The starting design was an antibody Fv modelled against a TusA family sulfurtransferase from Thiomicrospira, with its light chain lying along a helix and its heavy chain reaching the neighbouring loops. Every structure and effect on binding described here was computed rather than measured.

Target: MFEVDLRGLVCPMPLIRLKKVLVEQRDVAEFKLLLSDRGALKDVPAFCHQAGLDAEVSKDEETLIIWVKRRQNTIEQDKI

Starting design, numbered sequentially along each chain: VH: QVQLQQSRAELARPGASVKMSCKASGYTIIDDNIQWVKQRPGQALEWIGYINMNNGYTKNNQKFKDKATLTADKSSSTAYMQLSSLTSDDSAVYYCARGQLLPDYWGQGTTLTVSS VL: DIVLTQSPAILSVTPGDSVSLSCRASQSVGHDLHWYQQRSHESPRLLITYAIFSFSGIPSRFSGNGSGTDFTLNINSVETEDFGMYFCQQEETQPLTFGGGTKLEIK

The two are predicted to dock like this:
């Protein structure tokens, strides 16, 4: 798991930094994004959906958190 | 360290087909793509497409839809590209590169020469 | 397809000079532009991602700027190993496209 502190950044920088980290951290499966720009709550999940990544939004006190995971959960892997 | 080892140079006649390989090693593959790129001497690089090494999904540049077929063997961590109906315009160096979003680490290239 | 136009086509310099290489996109690519170096007889090497970020292991003399349609790669104090071809590449829209390149050569 890899933590990415994006607090203080505003659109488009949180998404650009996520993409940079995805390129640089090629062996990391799971990322914890720390955010302050509420616009990222739309932009990050939308990007993840298009890129085949999982995104889960949460909150820890006043900090917005998005968990981004590389692994695709395909229905075929989990089917009987 | 990430390594992409490509197959040896190919010499082919017009109308033939060739299949070249790209073996990935030196990293834990997590839902990653192998990109393919064509370089003719003195010309811009051309993106051919990619294949996802985990599930076999492919995306091709429309320009190469009927020219290049991308496949993969996950068990050997090897991607393949078959070029069909070869012409002299297919003479080029072909690279594979790793990258989910963009080509970041590149193989050494496979030179294809198509001659009468 | 998005066309990337690089200028100049050839840039002749003396080691120690500082230079700027231009890449212009036919439509906005936001920040989704990357820079590569290709030395003679080698495969491409990624230098700059997303217009401004140095890739792992890239010397600090390489830097990028720009957004939208106009992008610049800067090389501060060119070293002898820097001679070769430089390409931009856009990620905004598939198909991915590359510029025609700038050849950096010794004067």
């Amino acid at each position: 798991m890899f933590e990415v502190d994006l607090r203080g950044l505003v659109c488009p920088m949180p998404l650009i930094r996520l993409k940079k980290v995805l390129v640089e951290q090629r062996d990391v499966a799971e990322f914890k994004l720390l955010l302050s720009d509420r616009g990222a709550l739309k932009d990050v999940p939308a990007f993840c959906h298009q890129a085949g990544l999982d995104a889960e939004v949460s909150k820890d006190e006043e900090t917005l958190i998005i968990w981004v995971k590389r692994r695709q959960n395909t229905i075929e892997q989990d089917k009987i | 360290q990430v390594q992409l080892q490509q197959s040896r140079a190919e010499l082919a006649r017009p109308g033939a087909s060739v299949k070249m390989s790209c073996k990935a090693s030196g990293y834990t593959i997590i839902d990653d793509n192998i990109q393919w790129v064509k370089q003719r001497p003195g010309q811009a690089l051309e993106w051919i497409g990619y294949i996802n090494m985990n599930n076999g999904y492919t995306k091709n540049n429309q320009k190469f839809k009927d020219k290049a077929t991308l496949t993969a063997d996950k068990s050997s961590s090897t991607a393949y590209m078959q070029l069909s109906s070869l012409t002299s315009d297919d003479s080029a160096v072909y690279y594979c590169a790793r990258g989910q979003l963009l080509p970041d680490y590149w193989g050494q290239g496979t030179t294809l020469t198509v001659s009468s | 397809d998005i066309v990337l136009t690089q200028s100049p086509a050839i840039l002749s310099v003396t080691p120690g000079d500082s230079v700027s290489l231009s890449c212009r996109a036919s439509q906005s690519v936001g920040h989704d532009l990357h820079w590569y170096q290709q030395r003679s007889h080698e495969s491409p090497r990624l230098l700059i991602t997303y217009a401004i970020f140095s890739f792992s292991g890239i010397p600090s003399r390489f830097s990028g700027n720009g957004s939208g349609t106009d992008f610049t790669l800067n090389i501060n104090s060119v070293e002898t190993e820097d001679f070769g071809m430089y390409f931009c590449q856009q990620e905004e829209t598939q198909p991915l496209t590359f510029g025609g390149g700038t050849k950096l050569e010794i004067k």

Light-chain Y50, F53 and F55 in CDR-L2 covered the target's helical residues I16, R17, K19, K20 and V23, and light-chain D32 formed a salt bridge with target K19. In CDR-H3, heavy-chain L101 and L102 supplied hydrophobic contacts. Heavy-chain V2, R98 and Y105 gathered around target R26, bringing like charges close together.

## Heavy-chain L101->I

The L101->I variant was predicted to bind worse than the parent sequence and was dropped. Leucine had rested against target K19, L22 and F47, whereas the variant could not be placed reliably. Branching next to the backbone may have suited this surface poorly.

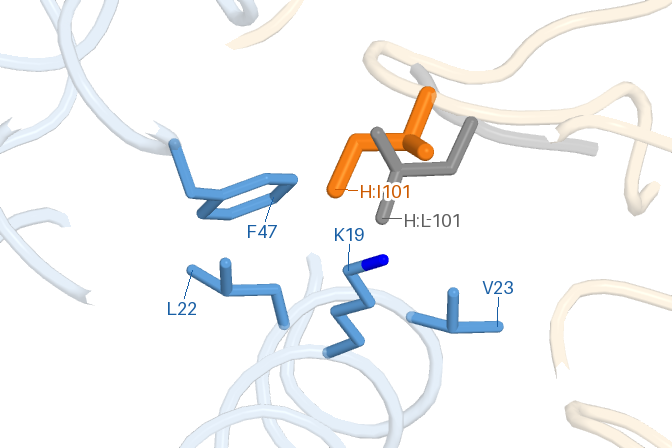
Heavy-chain L101->I, with the old side chain gray, the new one orange, and target K19, L22, V23 and F47 blue. These views use one predicted model apiece and draw its polar contacts as dashes; some don't hold up in repeat predictions, and the text doesn't count them.

## Light-chain H31->R

H31->R was probably neutral for modelled binding, so the parent sequence stayed. Histidine and arginine both leaned on target I16, suggesting that this CDR-L1 contact did not require a ring.

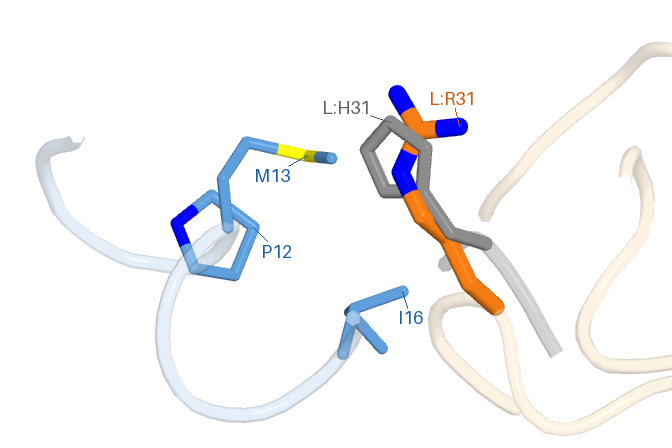
Light-chain H31->R beside target P12, M13 and I16.

## Light-chain T49->G + F53->Y

The model estimated that T49->G + F53->Y diminished binding, and neither was kept. The framework threonine had grazed target V23, while the phenylalanine covered target I16, R17 and K20. No dependable pose emerged, and either glycine's flexibility or tyrosine's hydroxyl could have been responsible.

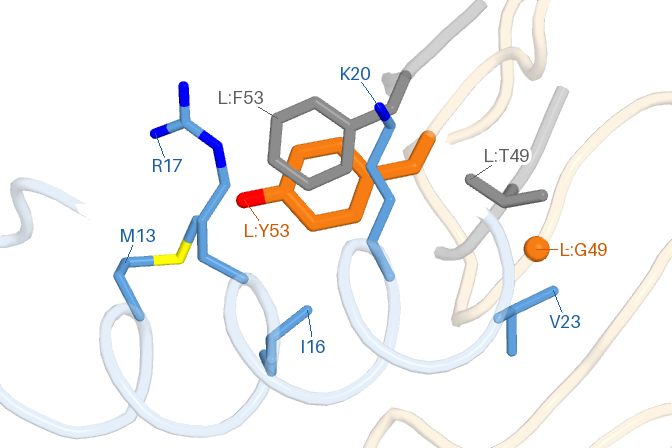
Light-chain T49->G + F53->Y with target M13, I16, R17, K20 and V23.

## Heavy-chain L101->V

After L101->V, binding was expected to be far weaker than with the parent sequence, so leucine stayed. Its packing against target K19, L22 and F47 gave way to an uncertain pose. Valine is beta-branched like isoleucine but shorter, so both shape and reach plausibly mattered.

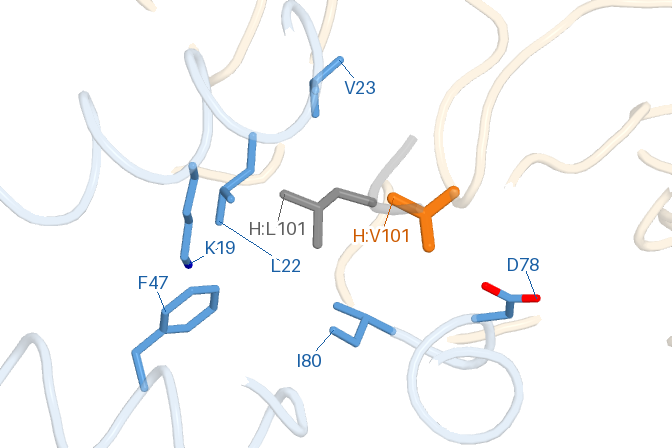
Heavy-chain L101->V among target K19, L22, V23 and F47.

## Heavy-chain N33->W

For N33->W, the computed verdict was favorable, and this variant became the parent sequence. Neither side chain held a steady target contact from this CDR-H1 position, but the pose shifted. Heavy-chain I29 and I30 settled against target R26 and Q72, respectively, and the heavy-chain L102 backbone hydrogen-bonded to target R26.

In exchange, heavy-chain R98 and L101 lost their packing on target R26 and L22, and heavy-chain Q100 lost a hydrogen bond to target R70. The bulky indole seemed to act indirectly, by reseating the Fv.

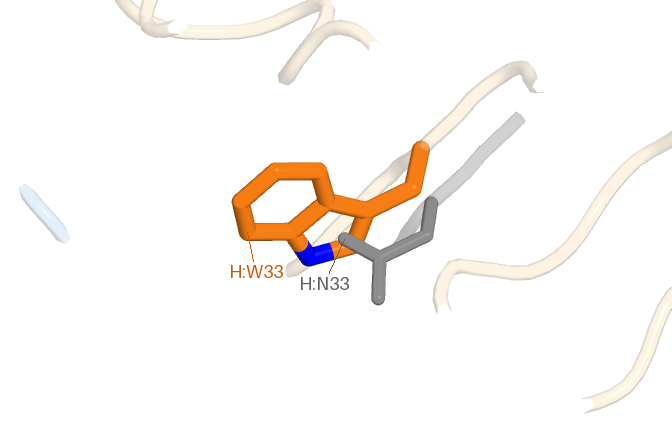
Heavy-chain N33->W, with no target residue near enough to draw.

## Heavy-chain Q100->R + light-chain F53->L

The Q100->R + F53->L variant performed far worse than the parent sequence in the prediction and was discarded. The glutamine no longer had a steady partner, but the phenylalanine still spanned target I16, R17 and K20. With no reliable pose, the added charge and lost ring could not be disentangled.

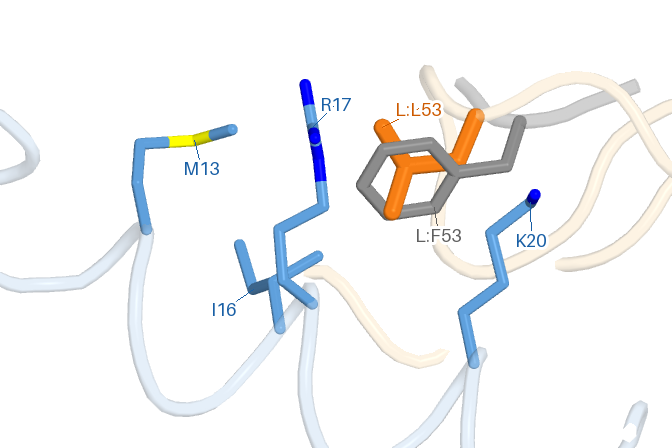
Light-chain F53->L beside target M13, I16, R17 and K20.

## Heavy-chain Q100->R + light-chain E91->Y

Q100->R + E91->Y was modelled as a much poorer binder and was not retained. Neither original residue had touched the target consistently, and the variant's placement was uncertain, so contacts did not explain the loss.

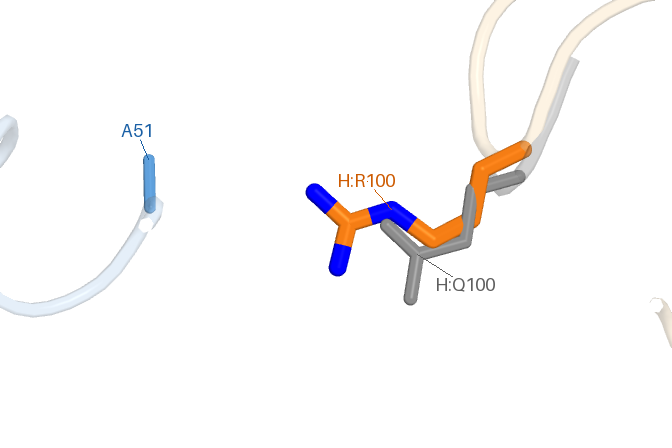
Heavy-chain Q100->R near target A51, with the variant laid onto the earlier design's pose.

## Light-chain F53->L

By the model's estimate, F53->L alone sharply diminished binding, and phenylalanine stayed. The variant found no convincing pose. A broad, flat ring probably covered target I16 and the aliphatic stems of target R17 and K20 better than leucine could. This loss was enough to account for the earlier pairing with heavy-chain Q100->R.

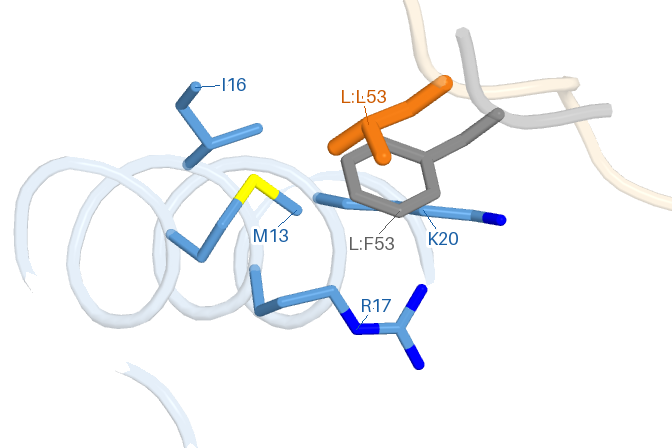
Light-chain F53->L facing target M13, I16, R17 and K20.

## Heavy-chain T28->N + light-chain I52->L

Following T28->N + I52->L, the target was expected to be bound better than by the parent sequence, and both mutations were carried forward. Asparagine brushed target D27 as threonine had, while leucine gave up isoleucine's faint touch on target M13. These marginal contacts offered no clear explanation.

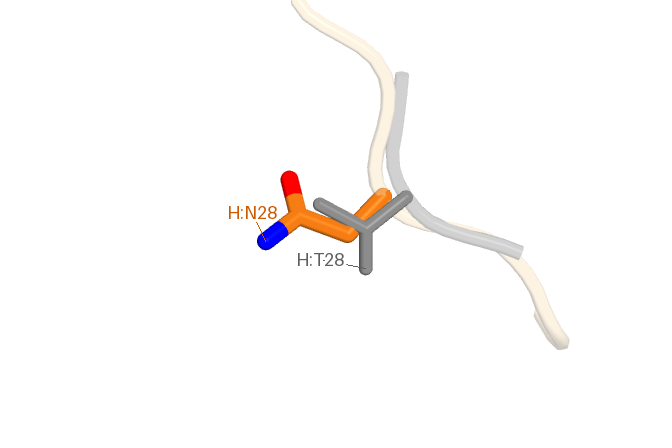
Heavy-chain T28->N, with no target residue close enough to show.

## Heavy-chain I29->L + light-chain T49->V

The predicted verdict on I29->L + T49->V was favorable, and both entered the parent sequence. Leucine preserved the packing against target R26 and D27. Valine met target K20 and V23, where threonine had lacked a steady contact. Swapping a hydroxyl for a methyl plausibly suited that nonpolar patch, although neither mutation was tested alone.

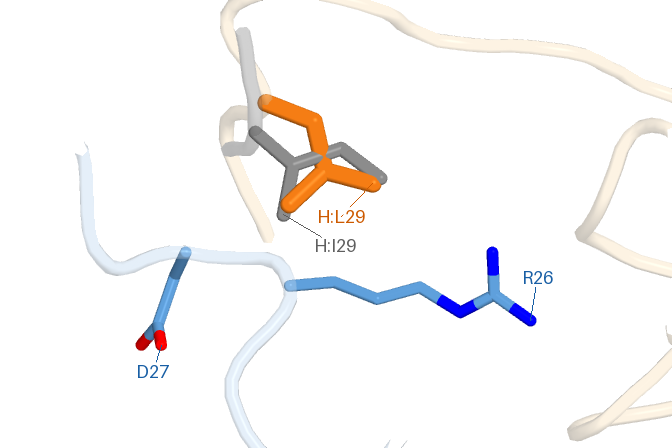
Heavy-chain I29->L against target R26 and D27.

## Light-chain Y50->F + F53->L

The Y50->F + F53->L variant was computed to bind far worse than the parent sequence and was dropped. Light-chain F50 kept tyrosine's contacts with target K19 and K20 and added V23. Light-chain L53 still reached target I16, R17 and K20, while light-chain L52 lost a contact it had by then made with target M13. Touching the same residues apparently could not replace the ring at light-chain position 53.

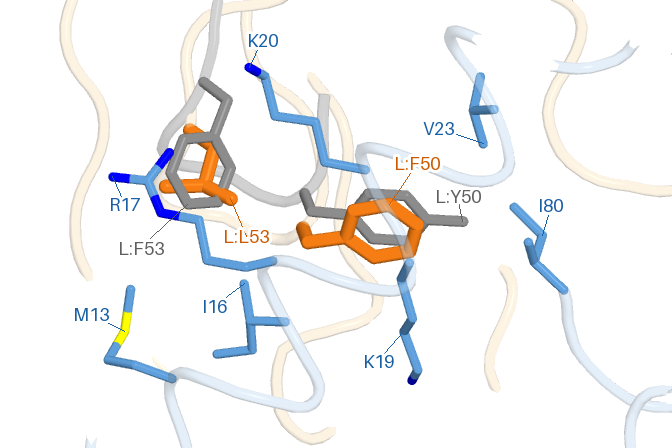
Light-chain Y50->F + F53->L with target M13, I16, R17, K19, K20 and V23.

## Heavy-chain Q100->R + light-chain Y50->F

Q100->R + Y50->F gave a much weaker predicted binder and was set aside. Arginine skimmed target T74, where glutamine had been free, and phenylalanine kept target K19 and K20 while adding I16. Heavy-chain Y57 and light-chain F53 also gained packing on target I75 and M13, respectively. The contacts did not account for the decline, though the missing tyrosine hydroxyl was one suspect.

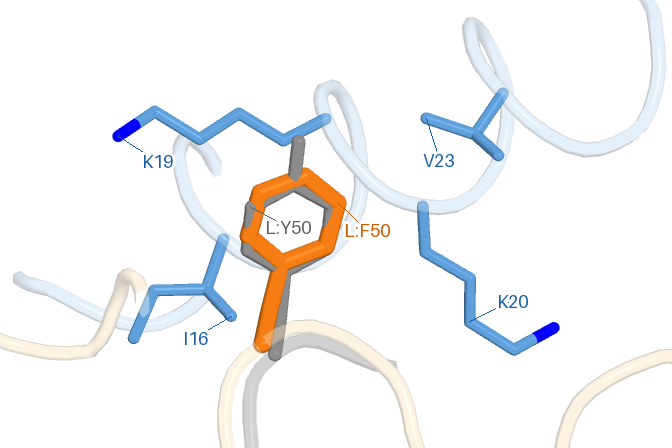
Light-chain Y50->F beside target I16, K19, K20 and V23.

## Heavy-chain D31->L

The model estimated that D31->L greatly reduced binding, so aspartate remained. Both side chains only grazed target R71 and N73, with leucine also brushing T74. A new salt bridge from heavy-chain K59 to target D78 did not compensate. This polar loop, with its arginine, probably suited a carboxylate better than a hydrocarbon.

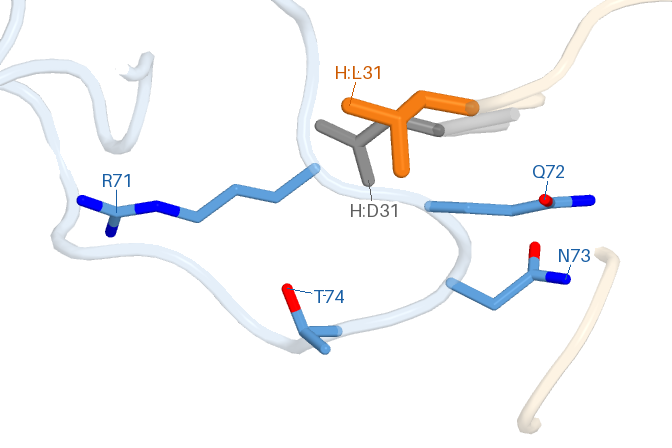
Heavy-chain D31->L near target R71, Q72, N73 and T74.

## Heavy-chain L29->I + light-chain F53->L

With L29->I + F53->L, expected binding fell far below that of the parent sequence, which stayed unchanged. Isoleucine held target R26 but lost D27, and leucine retained the phenylalanine's partners. Heavy-chain R98 replaced heavy-chain D104 in packing against target R26, while light-chain L52 left target M13. Since F53->L was costly alone, little could be inferred about the reversion.

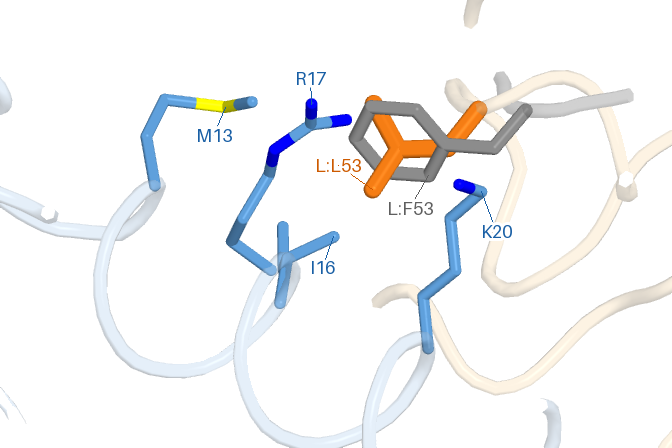
Light-chain F53->L against target M13, I16, R17 and K20.

## Heavy-chain Q100->R + L102->P

For Q100->R + L102->P, the modelled verdict was favorable, and both were adopted. Unlike the unengaged glutamine, arginine hydrogen-bonded to the backbone of target A51. Proline preserved leucine's packing on target V23 and its backbone hydrogen bond to target R26. Heavy-chain D31, W33 and N52 all engaged target T74, although heavy-chain D104 and light-chain Y50 lost packing on target R26 and K20, respectively.

Proline may have stiffened CDR-H3 in a shape that accommodated the arginine, which had previously appeared only in poorer variants. Neither mutation could be credited separately.

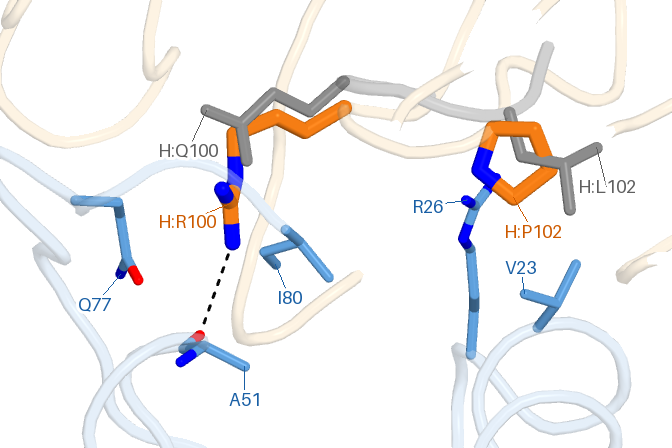
Heavy-chain Q100->R + L102->P with target V23, R26, A51, Q77 and I80.

## Heavy-chain D31->L revisited

The D31->L variant was predicted to perform far worse than the updated parent sequence and was rejected. Aspartate's hydrogen bond to target T74 vanished, and leucine found no steady partner. Nearby, heavy-chain L29 and I30 lost target R26 and A29, respectively. Because leucine had also fared badly before that hydrogen bond existed, the preference probably reflected charge or polarity more broadly.

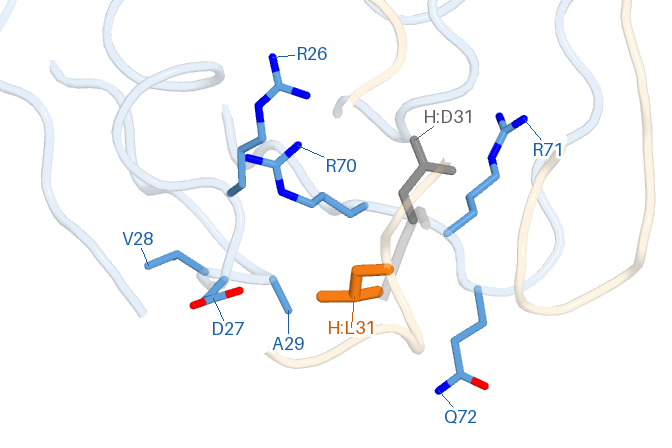
Heavy-chain D31->L near target R26, D27, A29, R70, R71 and Q72.

## Light-chain F53->L + E91->Y

F53->L + E91->Y was computed to be a far poorer binder and was not kept. Leucine again touched target I16, R17 and K20. Tyrosine, replacing an unengaged glutamate, hydrogen-bonded to target E76 and lay against target I80. However, light-chain E92 lost its salt bridge to target K79, and heavy-chain W33 left target T74. Any benefit from tyrosine was probably outweighed by removing the phenylalanine.

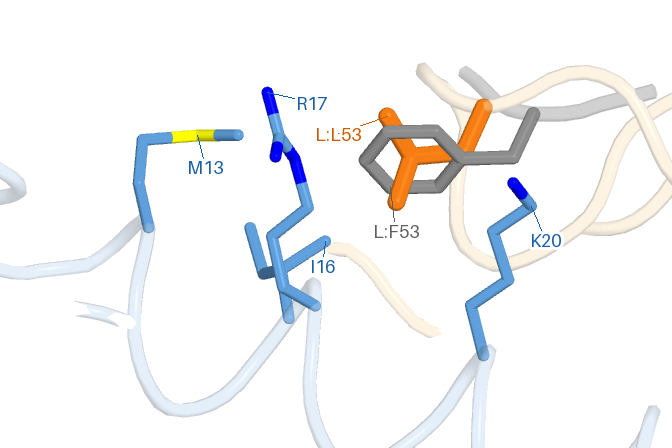
Light-chain F53->L alongside target M13, I16, R17 and K20.

## The resulting design and the target's preferences

The best design carried heavy-chain T28->N + I29->L + N33->W + Q100->R + L102->P and light-chain T49->V + I52->L. It was predicted to bind far better than the starting design, with a confidently modelled interface.

Final design: VH: QVQLQQSRAELARPGASVKMSCKASGYNLIDDWIQWVKQRPGQALEWIGYINMNNGYTKNNQKFKDKATLTADKSSSTAYMQLSSLTSDDSAVYYCARGRLPPDYWGQGTTLTVSS VL: DIVLTQSPAILSVTPGDSVSLSCRASQSVGHDLHWYQQRSHESPRLLIVYALFSFSGIPSRFSGNGSGTDFTLNINSVETEDFGMYFCQQEETQPLTFGGGTKLEIK

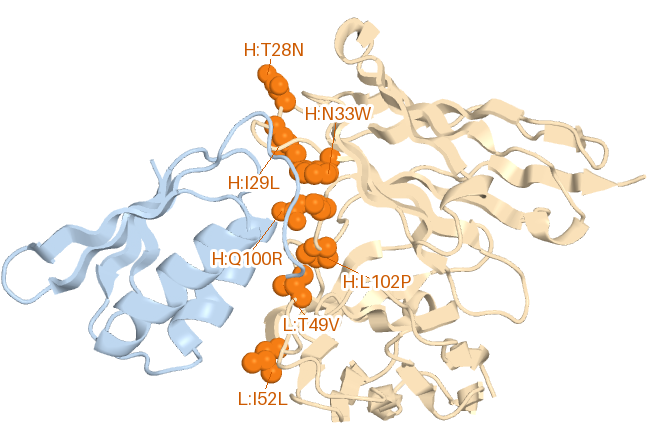
The whole final complex, with the target pale blue, the binder pale orange and side chains that differ from the start as orange spheres.

Along the target helix, the predictions favored aromatic cover: light-chain F53 over target I16, R17 and K20, light-chain Y50 over target K19 and V23, and light-chain F55 over target V23 and E24. A small hydrophobic residue, light-chain V49, sat against target K20. Acidic side chains met the target's positive charges, with light-chain D32, light-chain E92 and heavy-chain D104 pairing with target K19, K79 and R26, respectively.

At the loops, the favored design held target R26 with heavy-chain L29 and the backbone of heavy-chain L101 and P102, while heavy-chain R100 reached the helix at target A51. Target N73 and T74 took polar partners from heavy-chain D31, N52 and N55, beside the bulky heavy-chain W33.

The predictions argued most clearly against leucine at light-chain 53 or heavy-chain 31 and, in the starting pose, beta-branched residues at heavy-chain 101. Light-chain Y50->F remained suspect without being isolated, and heavy-chain Q100->R was favored only together with L102->P.